Mutational analysis of a minibinder against a tautomerase cis-CaaD-like domain-containing protein

The target is a tautomerase cis-CaaD-like domain-containing protein from Gammaproteobacteria.

Target sequence: MPTYIVYHAENAFTAAEKKSLAKNIINAHTSVTGAQRLFGQVMFRELKSEDWYLAGEEIDRPFVFLFAYVRAGRDVESKHELIRELNKVLVEAASVVPERAWVSLSEIPAENLMEYGQILPNPGHESEWLAGLPQAIKEAIFANSGEVIN

Starting binder sequence: SNLADLSPESRQQAENLLPDILVTYGIFYELAKQRNPGDPEKIAKVFAAIDEGRAEDMELYRQRVERLRERDARRAAQ

Structure prediction before any mutation:
Amino acid sequence: MPTYIVYHAENAFTAAEKKSLAKNIINAHTSVTGAQRLFGQVMFRELKSEDWYLAGEEIDRPFVFLFAYVRAGRDVESKHELIRELNKVLVEAASVVPERAWVSLSEIPAENLMEYGQILPNPGHESEWLAGLPQAIKEAIFANSGEVIN
Amino acid sequence: SNLADLSPESRQQAENLLPDILVTYGIFYELAKQRNPGDPEKIAKVFAAIDEGRAEDMELYRQRVERLRERDARRAAQ
């Protein structure tokens, strides 16, 4: 957690652009919230023109829509700051006007989330939780972090 | 770094973040050694990659502290 889902048109992003956008989304999240990059995930979902409508009409201009799922407990100012920063990241990545980069923020209580087989801690309790993880889970996190050289 | 000018709330939030970085990278250095026994060249290579990740996280931490300072200023202006 966080989990981000980027909905976009067919061929809106190359693979390299997706990699860059995924990194920039997580960096924006971490810079605004302080949450570590290790648990940030980004998924991309492509929509055909016949599958995406606004006001009853097929979208005929570039749009990008980010669903943002975050742990509950942050104040409204921090959430608005995050939404605005994510809009900026999308605008740059998709070359769209700000009005066509939409962001939805959903909060999930940490106790309703399981990652690496572990119920998540509330924001601000990460260090105790990390230190207390089973050794096999610490190894799985390390393997997924990108600091491992094969 | 310098948290003295933050509000009590913002200072606590910043102070909660630094131990997460220290614990995470401590775990990573230890695992790098455990996974590459007897291979000091590989350990050094993985340590260098870990150092780069830590530097990135420290920069994001600095950015968070600055955002908290900006938030304090906005709240005081109300």

None of these binders was made or assayed, so every structure and binding effect is a computed prediction.

Step 1. For binding to the target, mutating the binder's arginine 67 to glutamine is predicted to be strongly detrimental. In the parent sequence, meaning the best design so far, this helix 2 arginine forms salt bridges with the target's Glu81 and Glu85, hydrogen-bonds to the Ser31 backbone and rests against Val32. The mutant cannot be placed reliably on the target, plausibly because neutral glutamine cannot complement the acidic patch, and it is discarded.

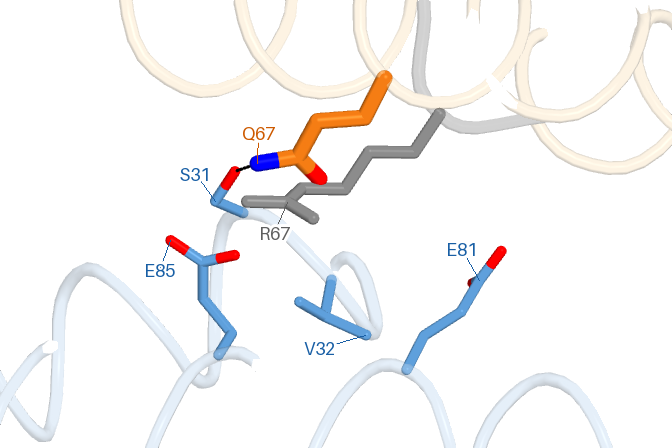
Arginine 67 (gray, the old side chain) to glutamine (orange, the new one), with target Ser31, Val32, Glu81 and Glu85 in blue. These views use one predicted model apiece and draw its polar contacts as dashes; the text counts only contacts that most of the models share.

Step 2. As for arginine 64 to phenylalanine, the modelled binder ends up binding about as well as before. The helix 2 arginine lies along target residues Ser31 to Gly34 and hydrogen-bonds to the Val32 backbone. Phenylalanine covers much the same surface, while its own backbone bonds to that of Ser31, suggesting that coverage matters more here than charge. The parent sequence stands.

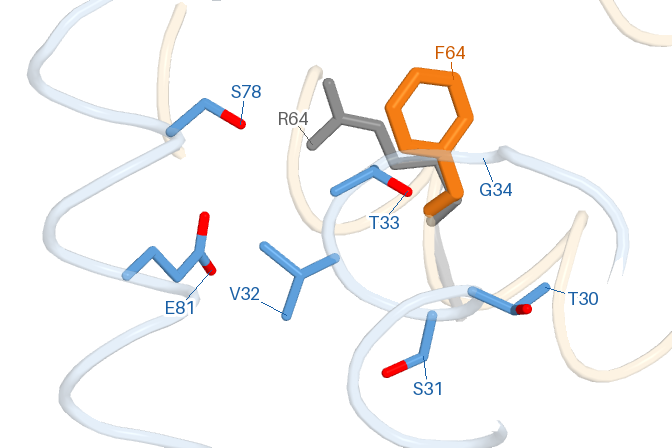
Arginine 64 to phenylalanine, with target Thr30 to Gly34, Ser78 and Glu81.

Step 3. Against the parent sequence, lysine 45 to threonine likely ties on predicted binding and is not kept. Either side chain at this helix 2 position only grazes the target's Ile149, so there appears to be little to gain or lose.

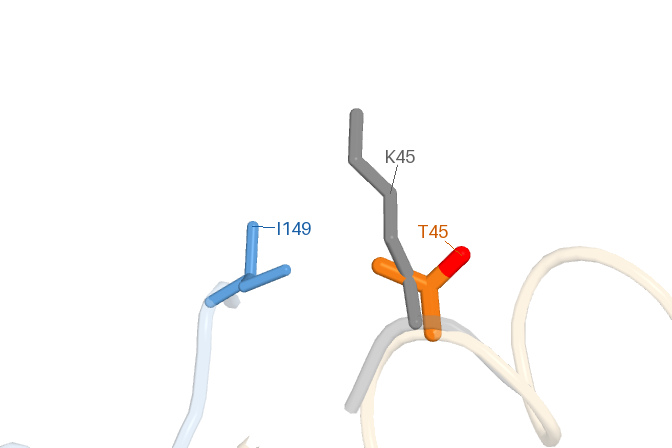
Lysine 45 to threonine, with target Ile149.

Step 4. For binding to the target, threonine 24 to alanine is computed to be detrimental and is dropped. The helix 1 threonine hydrogen-bonds to the target's Gln36, which alanine's methyl group cannot do. The mutant has no dependable bound arrangement, so this bond may help to position the helix.

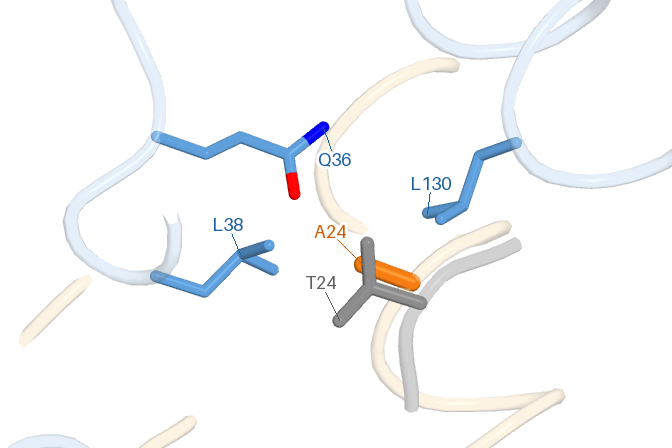
Threonine 24 to alanine, with target Gln36, Leu38 and Leu130.

Step 5. With isoleucine 27 changed to glutamine, the binder is expected to bind about as well as before. This helix 1 position gives up the target's Leu130 and Lys138 and meets Phe142 instead, and the binder's Asp20 moves away from the like-charged target Glu126. Losses and gains may cancel, and isoleucine stays.

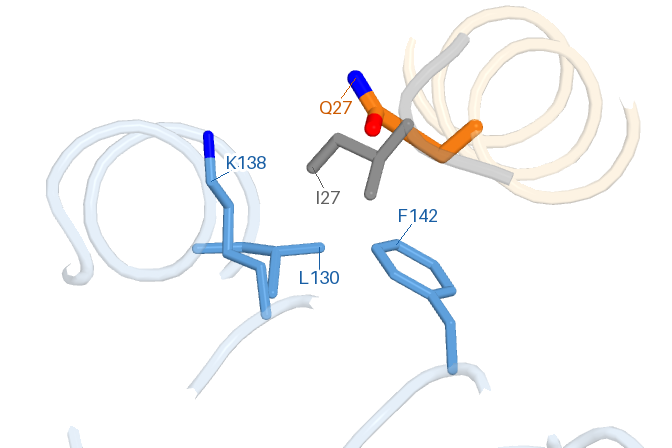
Isoleucine 27 to glutamine, with target Leu130, Lys138 and Phe142.

Step 6. Against the parent sequence, arginine 35 to tyrosine is a predicted tie and is set aside. The helix 1 arginine leans on the target's Phe142, whereas tyrosine leans on Glu139. The exchange of one contact for another suggests that neither is critical.

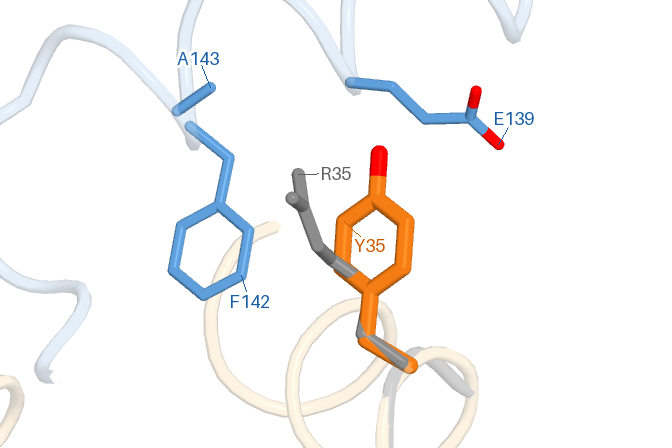
Arginine 35 to tyrosine, with target Glu139, Phe142 and Ala143.

Step 7. For binding to the target, glycine 53 to phenylalanine is neutral in the model. The backbone hydrogen bond from this helix 2 position to the target's Arg37 survives, and the ring adds contact with Arg37 and Val148. However, the binder's Ile50 loses the target's Phe142, which may offset the gain. Glycine is retained.

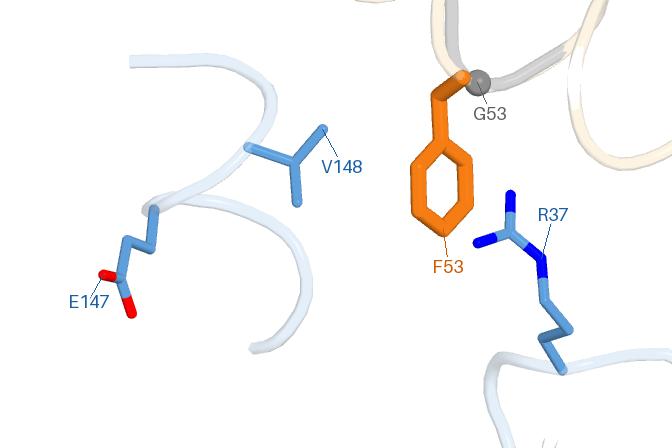
Glycine 53 to phenylalanine, with target Arg37, Glu147 and Val148.

Step 8. As for arginine 74 to tyrosine, predicted binding ends up about where it was, and the parent sequence is unchanged. This arginine, late in helix 2, has no persistent partner in the parent, and tyrosine merely brushes the target's Glu77.

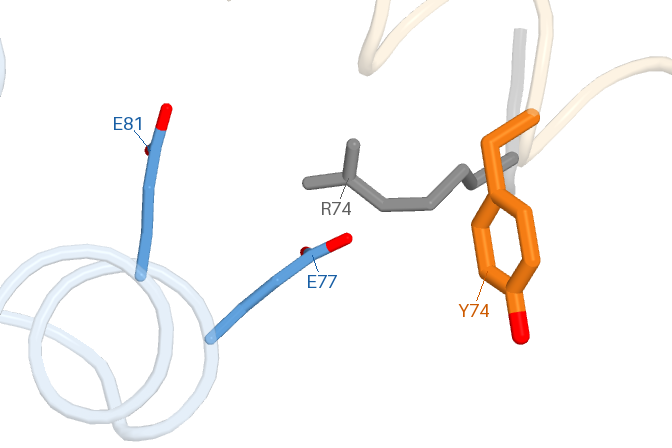
Arginine 74 to tyrosine, with target Glu77 and Glu81.

Step 9. Against the parent sequence, leucine 31 to isoleucine wins on predicted binding and is carried forward. Both isomers sit in helix 1 against the target's Lys138, Glu139 and Phe142. Elsewhere, the binder's Phe28 gains the target's Ile149, while Arg67 loses its bond to the backbone of target Ser31. Branching nearer the backbone may improve the local fit, although the contacts do not settle the cause.

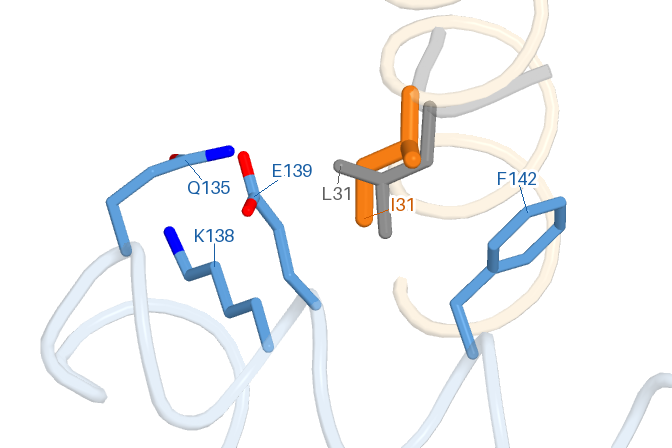
Leucine 31 to isoleucine, with target Gln135, Lys138, Glu139 and Phe142.

Step 10. For binding to the target, phenylalanine 28 to leucine is predicted to be detrimental and is rejected. From helix 1, the ring spans a largely hydrophobic patch formed by the target's Leu38, Ile141, Phe142, Ser145 and Ile149. Leucine reaches only Phe142, and the binder's Asp20 also loses its bond to the backbone of target Ser127. The smaller side chain probably underfills the site.

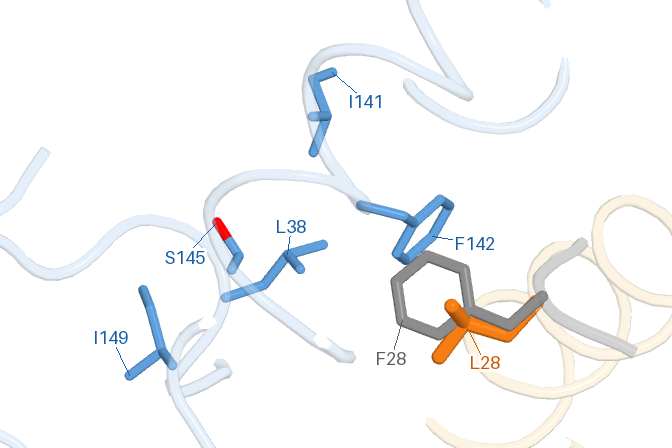
Phenylalanine 28 to leucine, with target Leu38, Ile141, Phe142, Ser145 and Ile149.

Step 11. As for isoleucine 50 to methionine, the modelled binder ends up binding worse, so isoleucine remains. It sits in helix 2 against the target's Phe142 and Ile149, whereas methionine makes only glancing contact with Phe142. The binder's Phe28 loses Ile149 as well. A compact, branched side chain seems to support this hydrophobic cluster better than a flexible one.

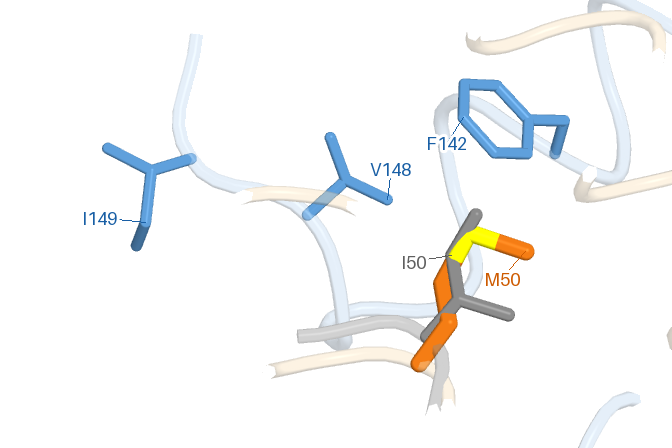
Isoleucine 50 to methionine, with target Phe142, Val148 and Ile149.

Step 12. Against the parent sequence, arginine 67 to threonine is predicted to lose on binding and is not adopted. Threonine scarcely reaches the target's Ser31 and Glu81, and the salt bridges to Glu81 and Glu85 disappear. Together with the glutamine result, this suggests that polarity alone cannot replace a long, positively charged side chain here.

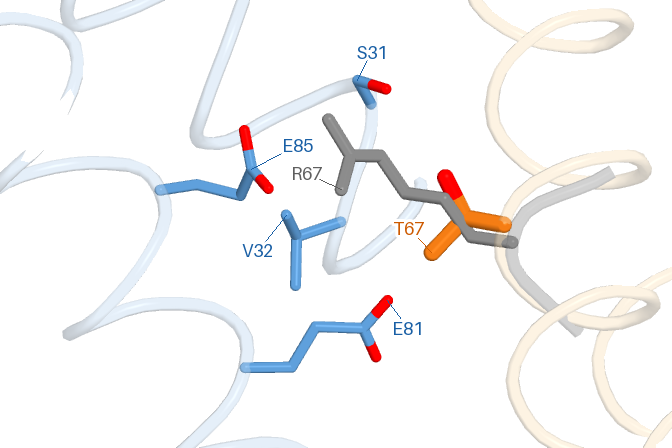
Arginine 67 to threonine, with target Ser31, Val32, Glu81 and Glu85.

Step 13. For binding to the target, glutamate 9 to aspartate is computed to be neutral. The helix 1 glutamate lies near the target's like-charged Asp75, while the shorter aspartate makes no lasting contact. Any repulsion relieved is apparently minor, and glutamate stays.

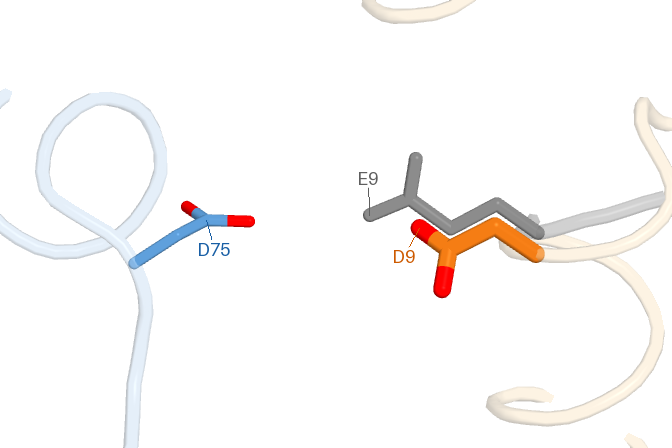
Glutamate 9 to aspartate, with target Asp75.

Step 14. As for arginine 64 to phenylalanine, now in the Ile31 background, the binder is expected to bind about as well as its parent. The ring covers the target's Val32, Thr33 and Gly34 without arginine's bond to the Val32 backbone. The binder's Arg35 gains a salt bridge to target Glu139, while Arg67 loses its bond to target Ser31. With no net benefit, Arg64 is kept.

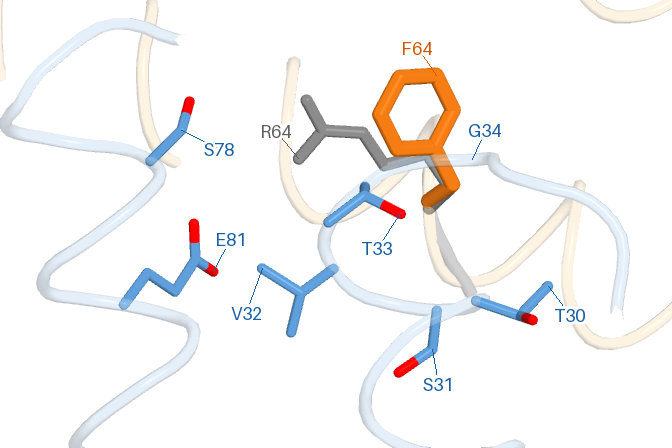
Arginine 64 to phenylalanine in the Ile31 background, with target Thr30 to Gly34, Ser78 and Glu81.

Step 15. Against the parent sequence, leucine 17 to methionine wins on predicted binding by a wide margin and is carried forward. Both residues lie in helix 1 against the target's Gly34. The binder's Tyr25 gains a hydrogen bond to target Arg37, while Phe28 loses target Ile149. An unbranched side chain may settle more easily against the glycine, but these contacts do not explain so large a gain.

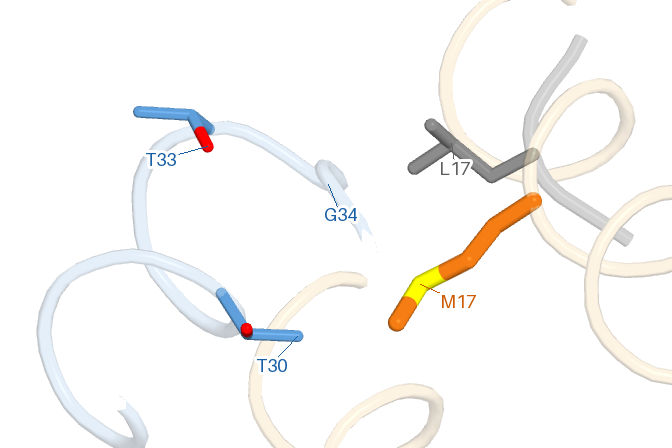
Leucine 17 to methionine, with target Thr30, Thr33 and Gly34.

Step 16. For binding to the target, proline 19 to lysine is predicted to be beneficial and joins the parent sequence. Proline hardly meets the target's Ser127, whereas lysine lies against it, and the binder's Arg64 gains contact with target Gly34. Lysine also restores a backbone amide hydrogen within helix 1, so a more regular helix may contribute.

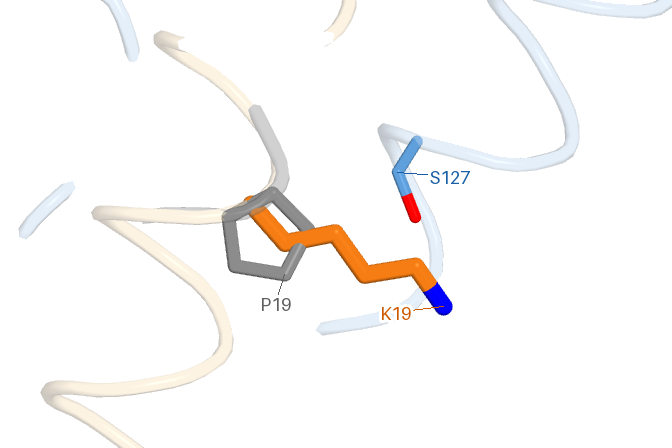
Proline 19 to lysine, with target Ser127.

Step 17. With methionine 17 changed to histidine, the modelled binder ends up binding about as well as before, and methionine stays. Histidine maintains the contact with the target's Gly34, although the binder's Asp20 loses its backbone hydrogen bond to target Gln36. The earlier advantage over leucine is therefore unlikely to depend on methionine's sulfur or on greater hydrophobicity.

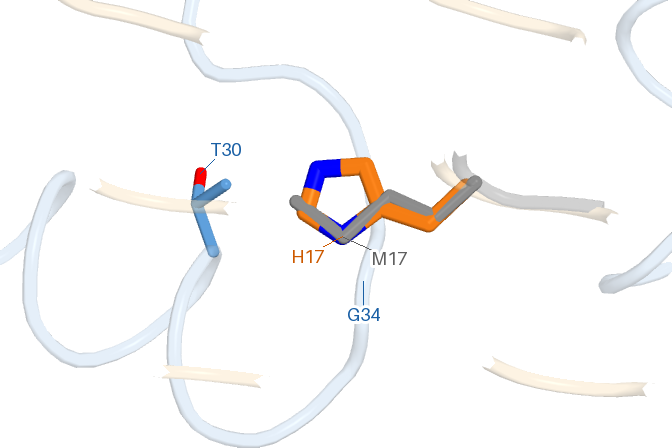
Methionine 17 to histidine, with target Thr30 and Gly34.

The best design combines leucine 31 to isoleucine, leucine 17 to methionine and proline 19 to lysine, all in helix 1. It is predicted to bind far better than the starting design, through a confidently modelled interface.

Final binder sequence: SNLADLSPESRQQAENMLKDILVTYGIFYEIAKQRNPGDPEKIAKVFAAIDEGRAEDMELYRQRVERLRERDARRAAQ

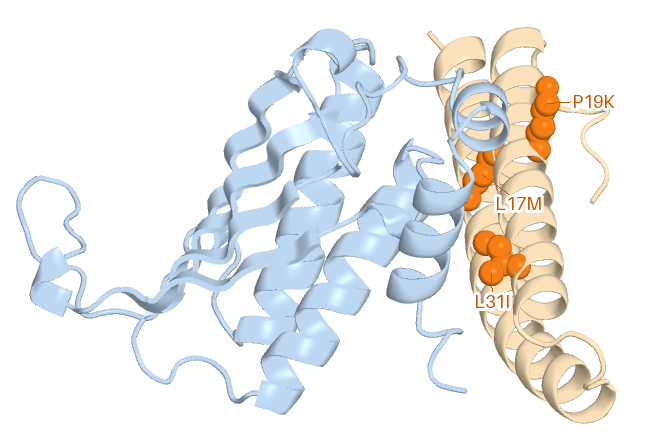
The final complex, with the target in pale blue, the binder in pale orange and side chains that differ from the start as orange spheres.

The predictions favor a binder that combines charge pairing with close hydrophobic fit. Binder position 67 calls for a long, positive side chain facing the target's Glu81 and Glu85, and position 24 for a hydrogen-bonding partner to target Gln36. Around the target's Phe142, the preference is for an aromatic ring at binder position 28 and isoleucine at 31 and 50. Methionine or histidine suits position 17, over target Gly34, and lysine is preferred to proline at 19, beside target Ser127. The binder's Glu56 and Asp57 pair with the target's Lys23 and Arg37 in the final model, although their importance is untested.

Binder positions 9, 27, 35, 45, 53, 64 and 74 tolerate the substitutions tried, but aromatic rings at the last three or at 35 bring no predicted gain. The changes to avoid are a shorter, neutral residue at 67, removal of the hydroxyl at 24, a smaller side chain at 28 and flexible methionine at 50.